# Reading a nanobody interface on an SLH domain-containing protein

The target is an SLH domain-containing protein from an unclassified member of Candidatus Gracilibacteria, and the sequence may cover just one domain.

Target sequence: MGITSRLEDNTTRQELVYMILAFLNKILKKNLNINNLKNAGVWNGQRPNDKVTGYEFTLMINKTKEVYKLK

The binder is a nanobody (VHH) of 121 residues.

Starting sequence: QVQLQESGGGVVGPGGSLRLACAFSGRISSIVIFAWFRQTPGEERDFVAAIFSSGVVSSYGDFVEGRFTITRDNAKNTVNLQMNFLKPEDTADYYCAALQVDPLALDYLYWGQGTQVTVSS

The two are predicted to dock like this:
């Protein structure tokens, strides 16, 4: 069983935001916090404990790439 | 405990292609991202590409310029890097990495041992 099914099946919106933050900081070496993501429009603070759908996951990743100019 | 093993490195001429593979095993339930980095002697590791464990590509390093493609093969438990149109400046040790994010633990980046890619005329 791969990690992919667990990530998509049970990840909350807040958990996804923290996973994105970890990616930006640990892999891309940015120095960001959750408020930076909120102010940039990546995270709106709503429904933090709701499970994220695959479409929401993709939308949030795409917004992150737009905001931080990722390829 | 996560183990990463790279393979597929080698010597190729300019404009050539290579396909790197990273086999992963162990307790991978909290791994959220797999990534490739590269390193030349005396320099810090450079980000090449990352993919979420879901299979969604997160981003590529600027120098990739559309030449590389990261993919995940769930059946083989591998993350692959297809490298096309290789240039001498792509010569480096290529490292696979896995980012653990766990609510009860510190975020941690696991590393493989590397595979050498040499692009020479």
């Amino acid at each position: 069983m791969g990690i992919t099914s667990r990530l998509e099946d049970n990840t909350t919106r807040q958990e996804l935001v923290y996973m994105i933050l970890a990616f930006l900081n640990k892999i891309l070496k940015k120095n960001l916090n959750i408020n930076n993501l909120k102010n940039a429009g990546v995270w709106n603070g709503q429904r933090p404990n709701d499970k994220v759908t695959g479409y929401e996951f993709t939308l949030m990743i795409n917004k992150t790439k737009e905001v931080y100019k990722l390829k | 405990q996560v183990q990463l093993q790279e393979s597929g490195g080698g010597v190729v001429g300019p404009g050539g292609s290579l396909r790197l593979a990273c086999a992963f095993s162990g307790r991978i339930s909290s791994i959220v991202i797999f990534a490739w980095f590269r390193q030349t002697p005396g320099e810090e590791r450079d980000f090449v590409a990352a993919i979420f464990s879901s299979g969604v590509v997160s981003s590529y390093g600027d120098f990739v310029e559309g030449r590389f493609t990261i993919t995940r093969d769930n059946a083989k438990n591998t993350v692959n890097l297809q490298m096309n149109f290789l240039k001498p400046e792509d010569t480096a040790d290529y490292y696979c990495a896995a980012l653990q994010v766990d609510p009860l633990a510190l975020d941690y980046l696991y590393w493989g041992q590397g595979t050498q890619v040499t692009v020479s005329s």

Numbering runs sequentially along each chain and follows no antibody scheme. Nothing here is tested at the bench: all structures and binding outcomes are computed.

The site is largely helical and hydrophobic, including target M19, A22, F23, I27, L28, F57 and I61. At the start, the binder's CDR1 meets target M19, F23 and I27, while CDR2 meets F23, F57, I61 and L70. CDR3 lies against target A22, K26 and I27. The binder's framework also takes part, with F37 on target I27 and F47 on target I27 and L28.

Each trial makes one or more replacements in the working design, the best so far, and is compared with it. Replacements always refer to the binder.

## Trial 1: A50W

What happens when a CDR2 alanine becomes tryptophan?

Result: A large predicted loss. Binder A50 packs against target F23, but with W50 the complex has no reliable pose. The likely reason is that a space suited to a methyl group cannot hold a double ring. The starting sequence remains the working design.

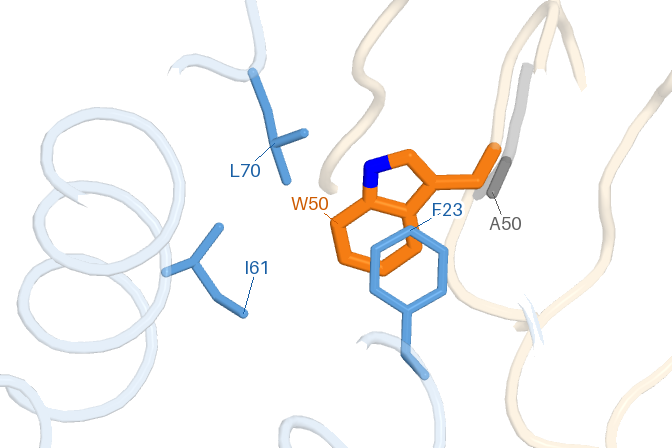
A50W near target F23, I61 and L70, with the old side chain gray, the new one orange and target residues blue. Only one of the repeated predictions is pictured each time, with dashes for its possible hydrogen bonds; the text goes by what most predictions agree on, which may be fewer bonds.

## Trial 2: S29V/F52L/S54T/D107S

How do replacements in all three CDRs fare?

Result: The variant is predicted to bind more weakly and is dropped. Binder F52 covers target F57 and I61, whereas L52 reaches only I61. Binder T54 now meets target E8, S107 adds a hydrogen bond to target K26, and V29 grazes target L7. Losing the ring at 52, or the negative charge beside target K26, may outweigh these additions.

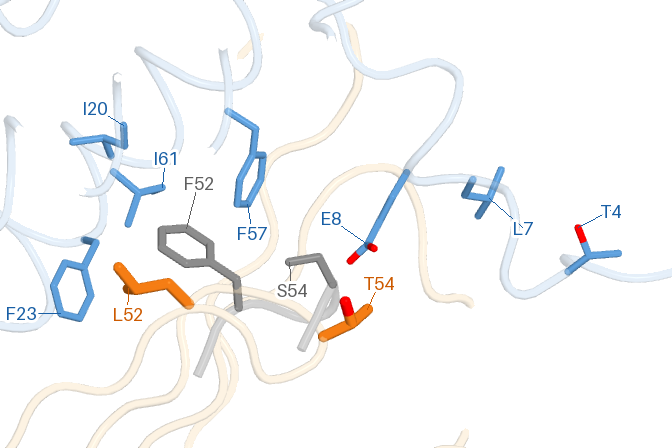
F52L and S54T with target L7, E8, F57 and I61.

## Trial 3: A50L/F52L/S53D/S54G

What follows from four replacements within CDR2?

Result: Binding is predicted to be much weaker, so none is kept. No dependable pose emerges. Binder A50 and F52 supply hydrophobic contacts beforehand, while S53 and S54 contribute little. Crowding at 50 would fit trial 1, though this combination cannot establish it.

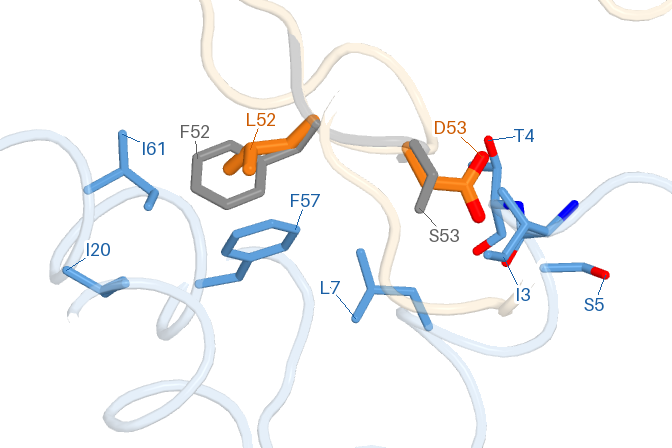
F52L and S53D, laid onto the earlier design's pose, near target L7, F57 and I61.

## Trial 4: V32T

What does a hydroxyl in place of a methyl do in CDR1?

Result: A predicted gain, and V32T enters the working design. Binder V32 rests on target M19, while the similarly shaped T32 has no steady contact. Elsewhere, binder F52 picks up target M19, V101 reaches target A22, and framework D62 forms a salt bridge with target K71. The benefit may therefore be indirect, arising from how the rest of the binder settles.

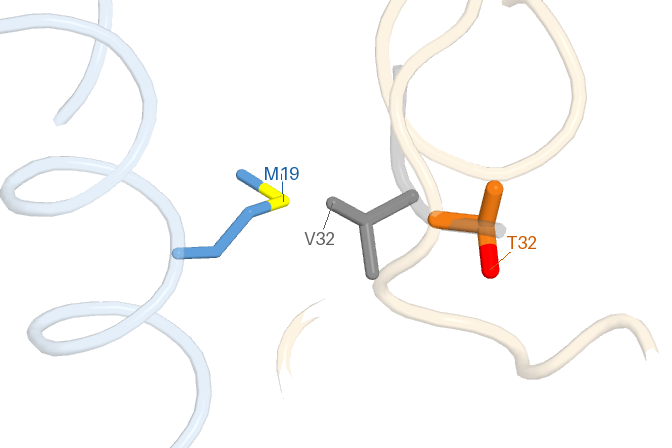
V32T beside target M19.

## Trial 5: V56T/S58L

How does CDR2 respond to one more polar and one more hydrophobic side chain?

Result: This pair is predicted to bind more tightly and is carried forward. Binder L58 keeps the serine's backbone hydrogen bond to target K65 and adds packing on target F23 and I61. As the pose shifts, position 56 moves from target L7 to F57. Leucine plausibly covers hydrophobic surface that serine cannot, but the two replacements share the credit.

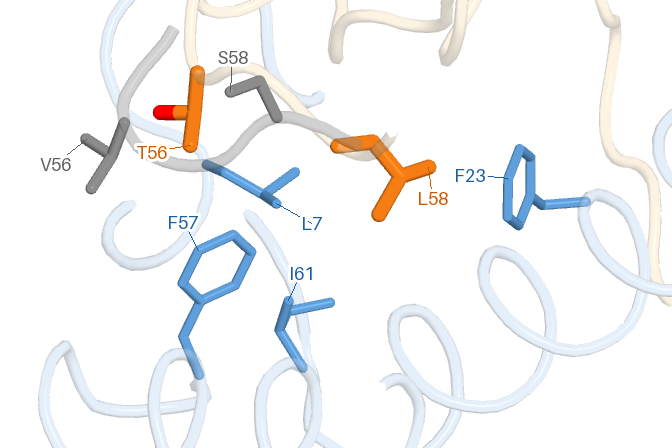
V56T and S58L with target L7, F23, F57 and I61.

## Trial 6: S54G/L99M/V101T/L109Y

What comes of three CDR3 replacements and a glycine in CDR2?

Result: The predicted loss is large, and the set is discarded. Binder V101 touches target Y18, M19 and A22, but the more polar T101 retains only A22. Binder M99 keeps leucine's partners, and G54 stays peripheral. Binder Y109 adds hydrogen bonds to the backbone of target K26 and I27, yet L58 loses target I61 and its bond to K65. The new polar contacts apparently fail to repay what is lost.

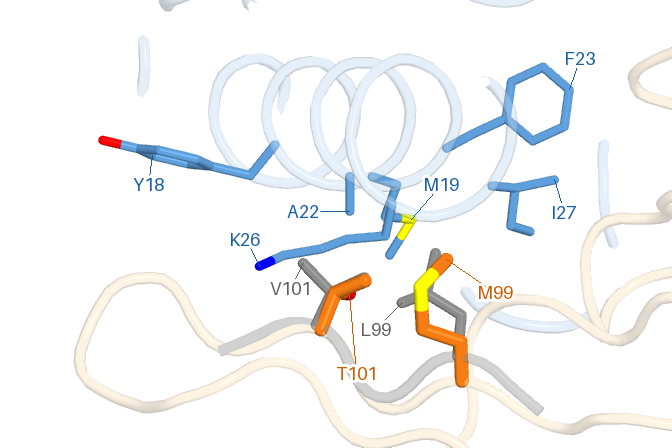
L99M and V101T with target Y18, M19, A22, K26 and I27.

## Trial 7: A105D

Does a negative charge at this CDR3 position matter?

Result: Predicted binding is about the same, and A105 stays. Neither side chain at 105 holds a contact with the target. A salt bridge appears between binder E44 and target K29, without an evident benefit.

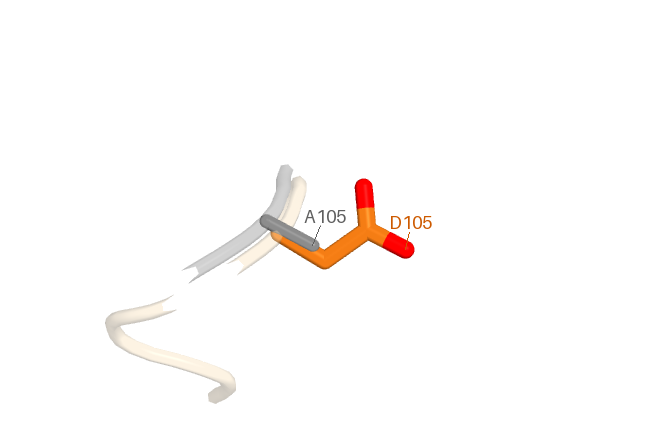
A105D, with no target residue close enough to draw.

## Trial 8: S29P/L58W

What do a CDR1 proline and a CDR2 tryptophan do together?

Result: They bring a large predicted loss and are set aside. Binder W58 retains leucine's contacts and adds target I20 and T64, while position 29 stays off the target. The contacts do not explain the outcome. The bulky ring may fit with strain, or proline may distort CDR1.

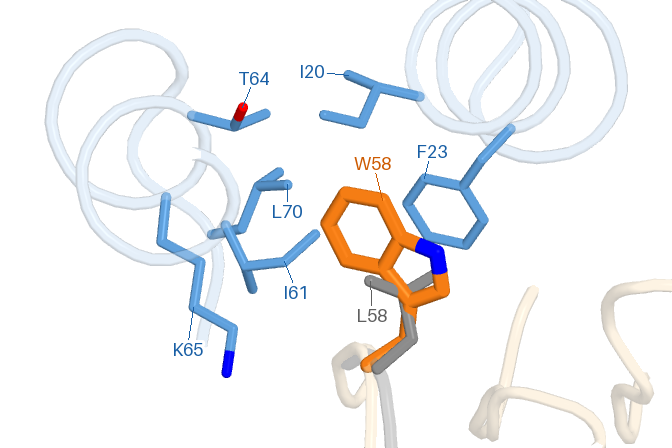
L58W among target I20, F23, I61, T64 and K65.

## Trial 9: F52I/S53D

How does CDR2 fare with isoleucine at 52 and aspartate beside it?

Result: No appreciable change is predicted, so the working design stands. Binder F52 contacts target L7, F57 and I61, whereas I52 contacts M19 and F57. Position 53 remains unengaged. The backbone bond to target K65 passes from binder L58 to V57. In this setting, an aromatic ring at 52 appears dispensable.

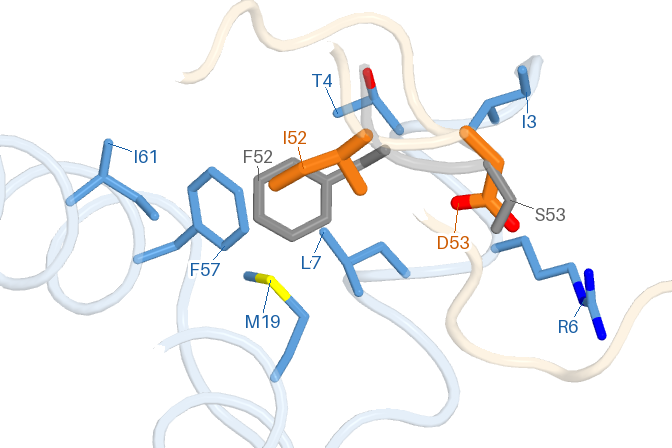
F52I and S53D near target L7, M19, F57 and I61.

## Trial 10: I33V/S54G/L58Y/S59D

What is the effect of trimming a CDR1 residue while altering three in CDR2?

Result: The variant is predicted to bind far more weakly and is not retained. Its pose is uncertain. Beforehand, binder I33 and L58 pack on target F23, S59 brushes it, and S54 lies at the margin. Shortening one neighbour of that ring, enlarging another and charging a third could spoil the fit.

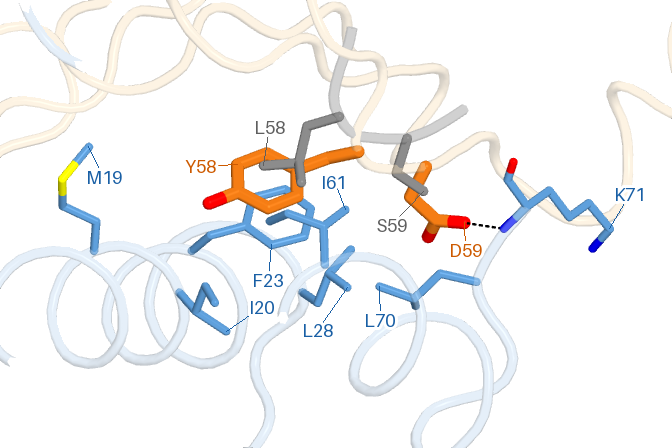
L58Y and S59D near target F23, I61, L70 and K71.

## Trial 11: D102Y

What if a CDR3 aspartate becomes aromatic?

Result: The prediction is essentially unchanged, and D102 remains. Neither residue steadily touches the target, so the ring has no evident partner. Binder I31 and I33 take over target M19 from T32, which has regained that contact in the working design.

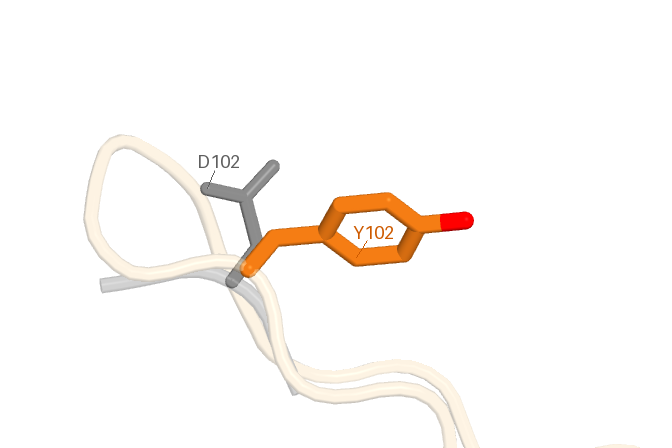
D102Y, with no target residue within drawing range.

## Trial 12: F52K/S54T

How do lysine and threonine behave in CDR2?

Result: Predicted binding falls sharply, and both are dropped. Binder F52 sits against target L7, F57 and I61, with S54 at the edge, but the variant finds no convincing pose. Burying a charge among those hydrophobic residues is a likely cost, although F52K is not tested alone.

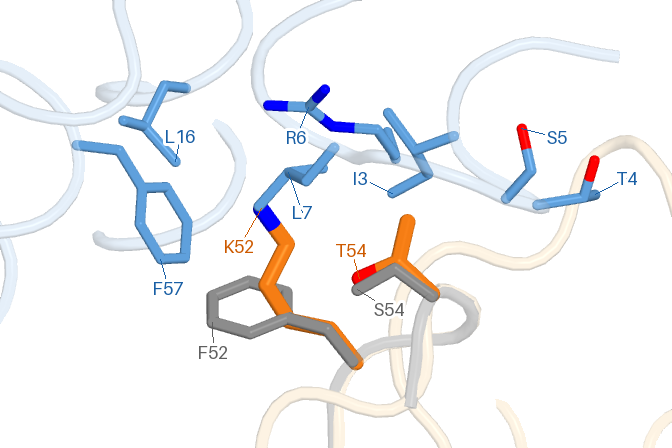
F52K and S54T, laid onto the earlier design's pose, near target L7, L16 and F57.

## Trial 13: S29T/L58G/S59M/L99Y

What happens when side-chain bulk is redistributed across the CDRs?

Result: Another large predicted loss leaves the working design as it is. Binder G58 keeps the backbone bond to target K65 but gives up packing on F23 and I61. Binder Y99 holds target A22 and K26 yet loses I27. The pose shifts, with binder M59 on target F23 and T29 skimming the target's N-terminus. These new contacts seem a poor exchange for the two leucines.

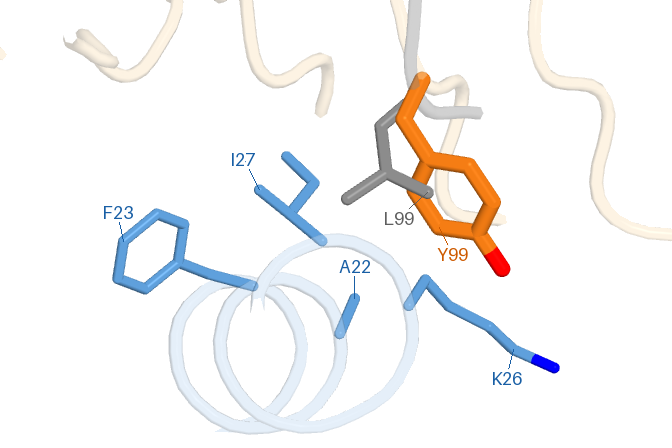
L99Y with target A22, F23, K26 and I27.

## Trial 14: L58M

How does methionine compare with leucine in CDR2?

Result: The two are predicted to bind about equally, and L58 is retained. Binder M58 still packs on target F23 and I61 and adds T64, though the backbone bond to K65 is absent. A flexible hydrophobic chain of similar size seems able to do the same job.

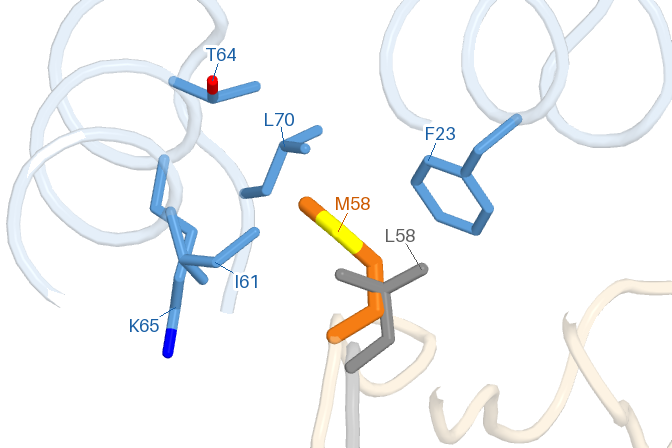
L58M with target F23, I61, T64 and K65.

## Trial 15: A50I/F52L

What do two branched aliphatic residues do in CDR2?

Result: The pair is predicted to bind much more weakly and goes no further. Binder I50 adds target I27 to alanine's contact with F23, while L52 trades target L7 and I61 for M19, keeping F57. The pose shifts, binder F47 loses target F23, and L58 loses its bond to target K65. Extra bulk at 50 may displace its neighbours, consistent with trials 1 and 3.

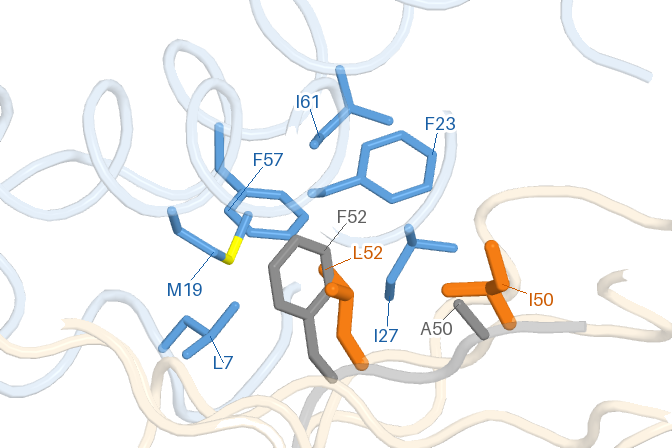
A50I and F52L with target M19, F23, I27, F57 and I61.

## Trial 16: T32N/S53A/V57P/L104F

What follows from one replacement at the interface and three away from it?

Result: The variant shows a predicted gain and becomes the working design. Binder N32 packs on target M19 just as T32 does, and positions 53, 57 and 104 have no steady contact before or after. These contacts leave the gain unexplained. Proline might stiffen CDR2 in a useful shape, but no single replacement can be credited.

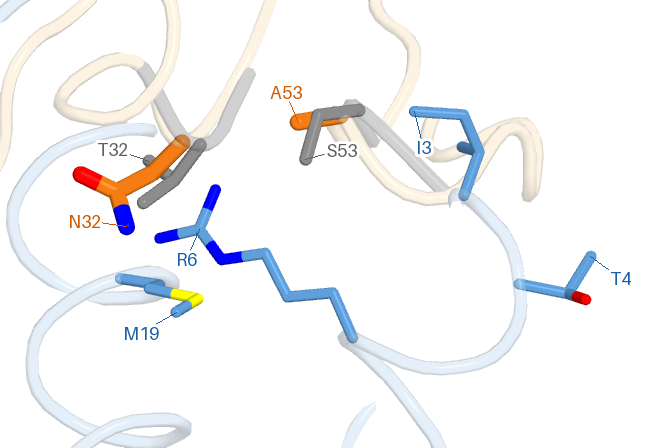
T32N and S53A near target I3, T4, R6 and M19.

## Trial 17: S29A/F52I/L58N/L99R

How does the binder fare with polar residues at 58 and 99, alongside two other replacements?

Result: A steep predicted loss rules out this set. No trustworthy pose remains. In the working design, binder F52 covers target L16, M19, F57 and I61, L58 covers F23 and I61, and L99 covers A22, K26 and I27. Position 29 makes no contact. Asparagine and arginine probably suit these surfaces poorly, and arginine may also repel target K26.

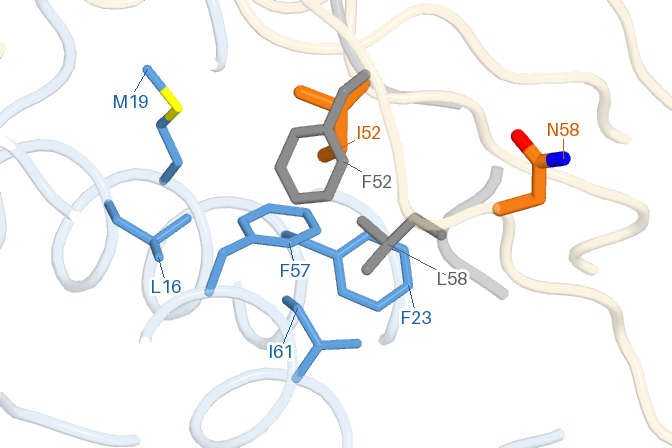
F52I and L58N, laid onto the earlier design's pose, near target M19, F23, F57 and I61.

## Trial 18: T56Y

What does tyrosine do in place of this CDR2 threonine?

Result: Predicted binding holds level, and T56 stays. Both side chains pack on target F57. The position seems to have room for a ring but no additional partner for it.

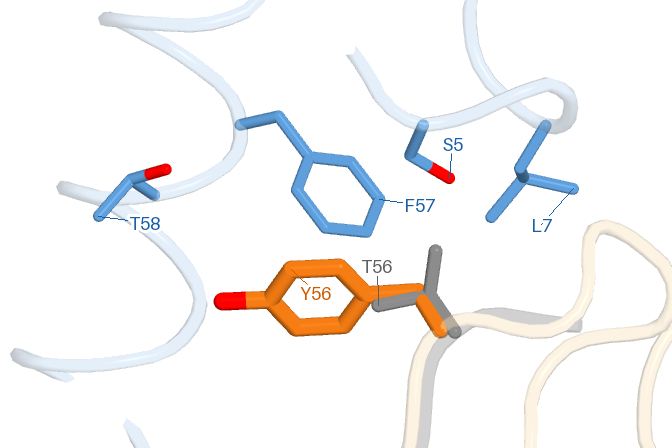
T56Y with target S5, L7, F57 and T58.

## The final design

The best design overall comes from trial 16 and differs from the start by V32N/S53A/V56T/V57P/S58L/L104F. It is predicted to bind far more tightly than the starting nanobody, and its modelled interface is confident.

Final sequence: QVQLQESGGGVVGPGGSLRLACAFSGRISSINIFAWFRQTPGEERDFVAAIFASGTPLSYGDFVEGRFTITRDNAKNTVNLQMNFLKPEDTADYYCAALQVDPFALDYLYWGQGTQVTVSS

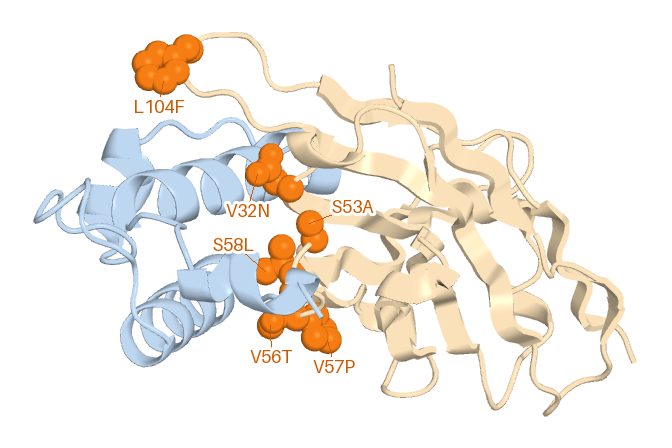
The final complex, with the target pale blue, the binder pale orange and side chains that differ from the start as orange spheres.

## What this target wants from a binder

The predictions favor closely fitted hydrophobic cover around target F23 and I27. Binder F37 and F47 provide aromatic framework contacts, and position 50 is best left as alanine, since every larger residue tried accompanies a large predicted loss. Position 58 suits leucine or methionine against target F23 and I61. Position 52 suits phenylalanine against target L16, M19, F57 and I61, with isoleucine tolerated in one combination.

In CDR3, the predictions support keeping L99 and V101 on the target helix running from Y18 to I27, with D107 beside target K26. Framework D62 supplies a salt bridge to target K71. Binder position 32 accepts a small polar residue next to target M19, and 56 accepts threonine or tyrosine on target F57. Single replacements at 102 and 105 make little predicted difference.

The patterns to avoid are bulk at 50, charge at 52 or 99, and very large, very small or polar side chains at 58. Apart from A50W, these warnings rest on combined replacements and are therefore tentative. Added contacts alone do not signal tighter predicted binding, especially when they come at the expense of the existing hydrophobic fit.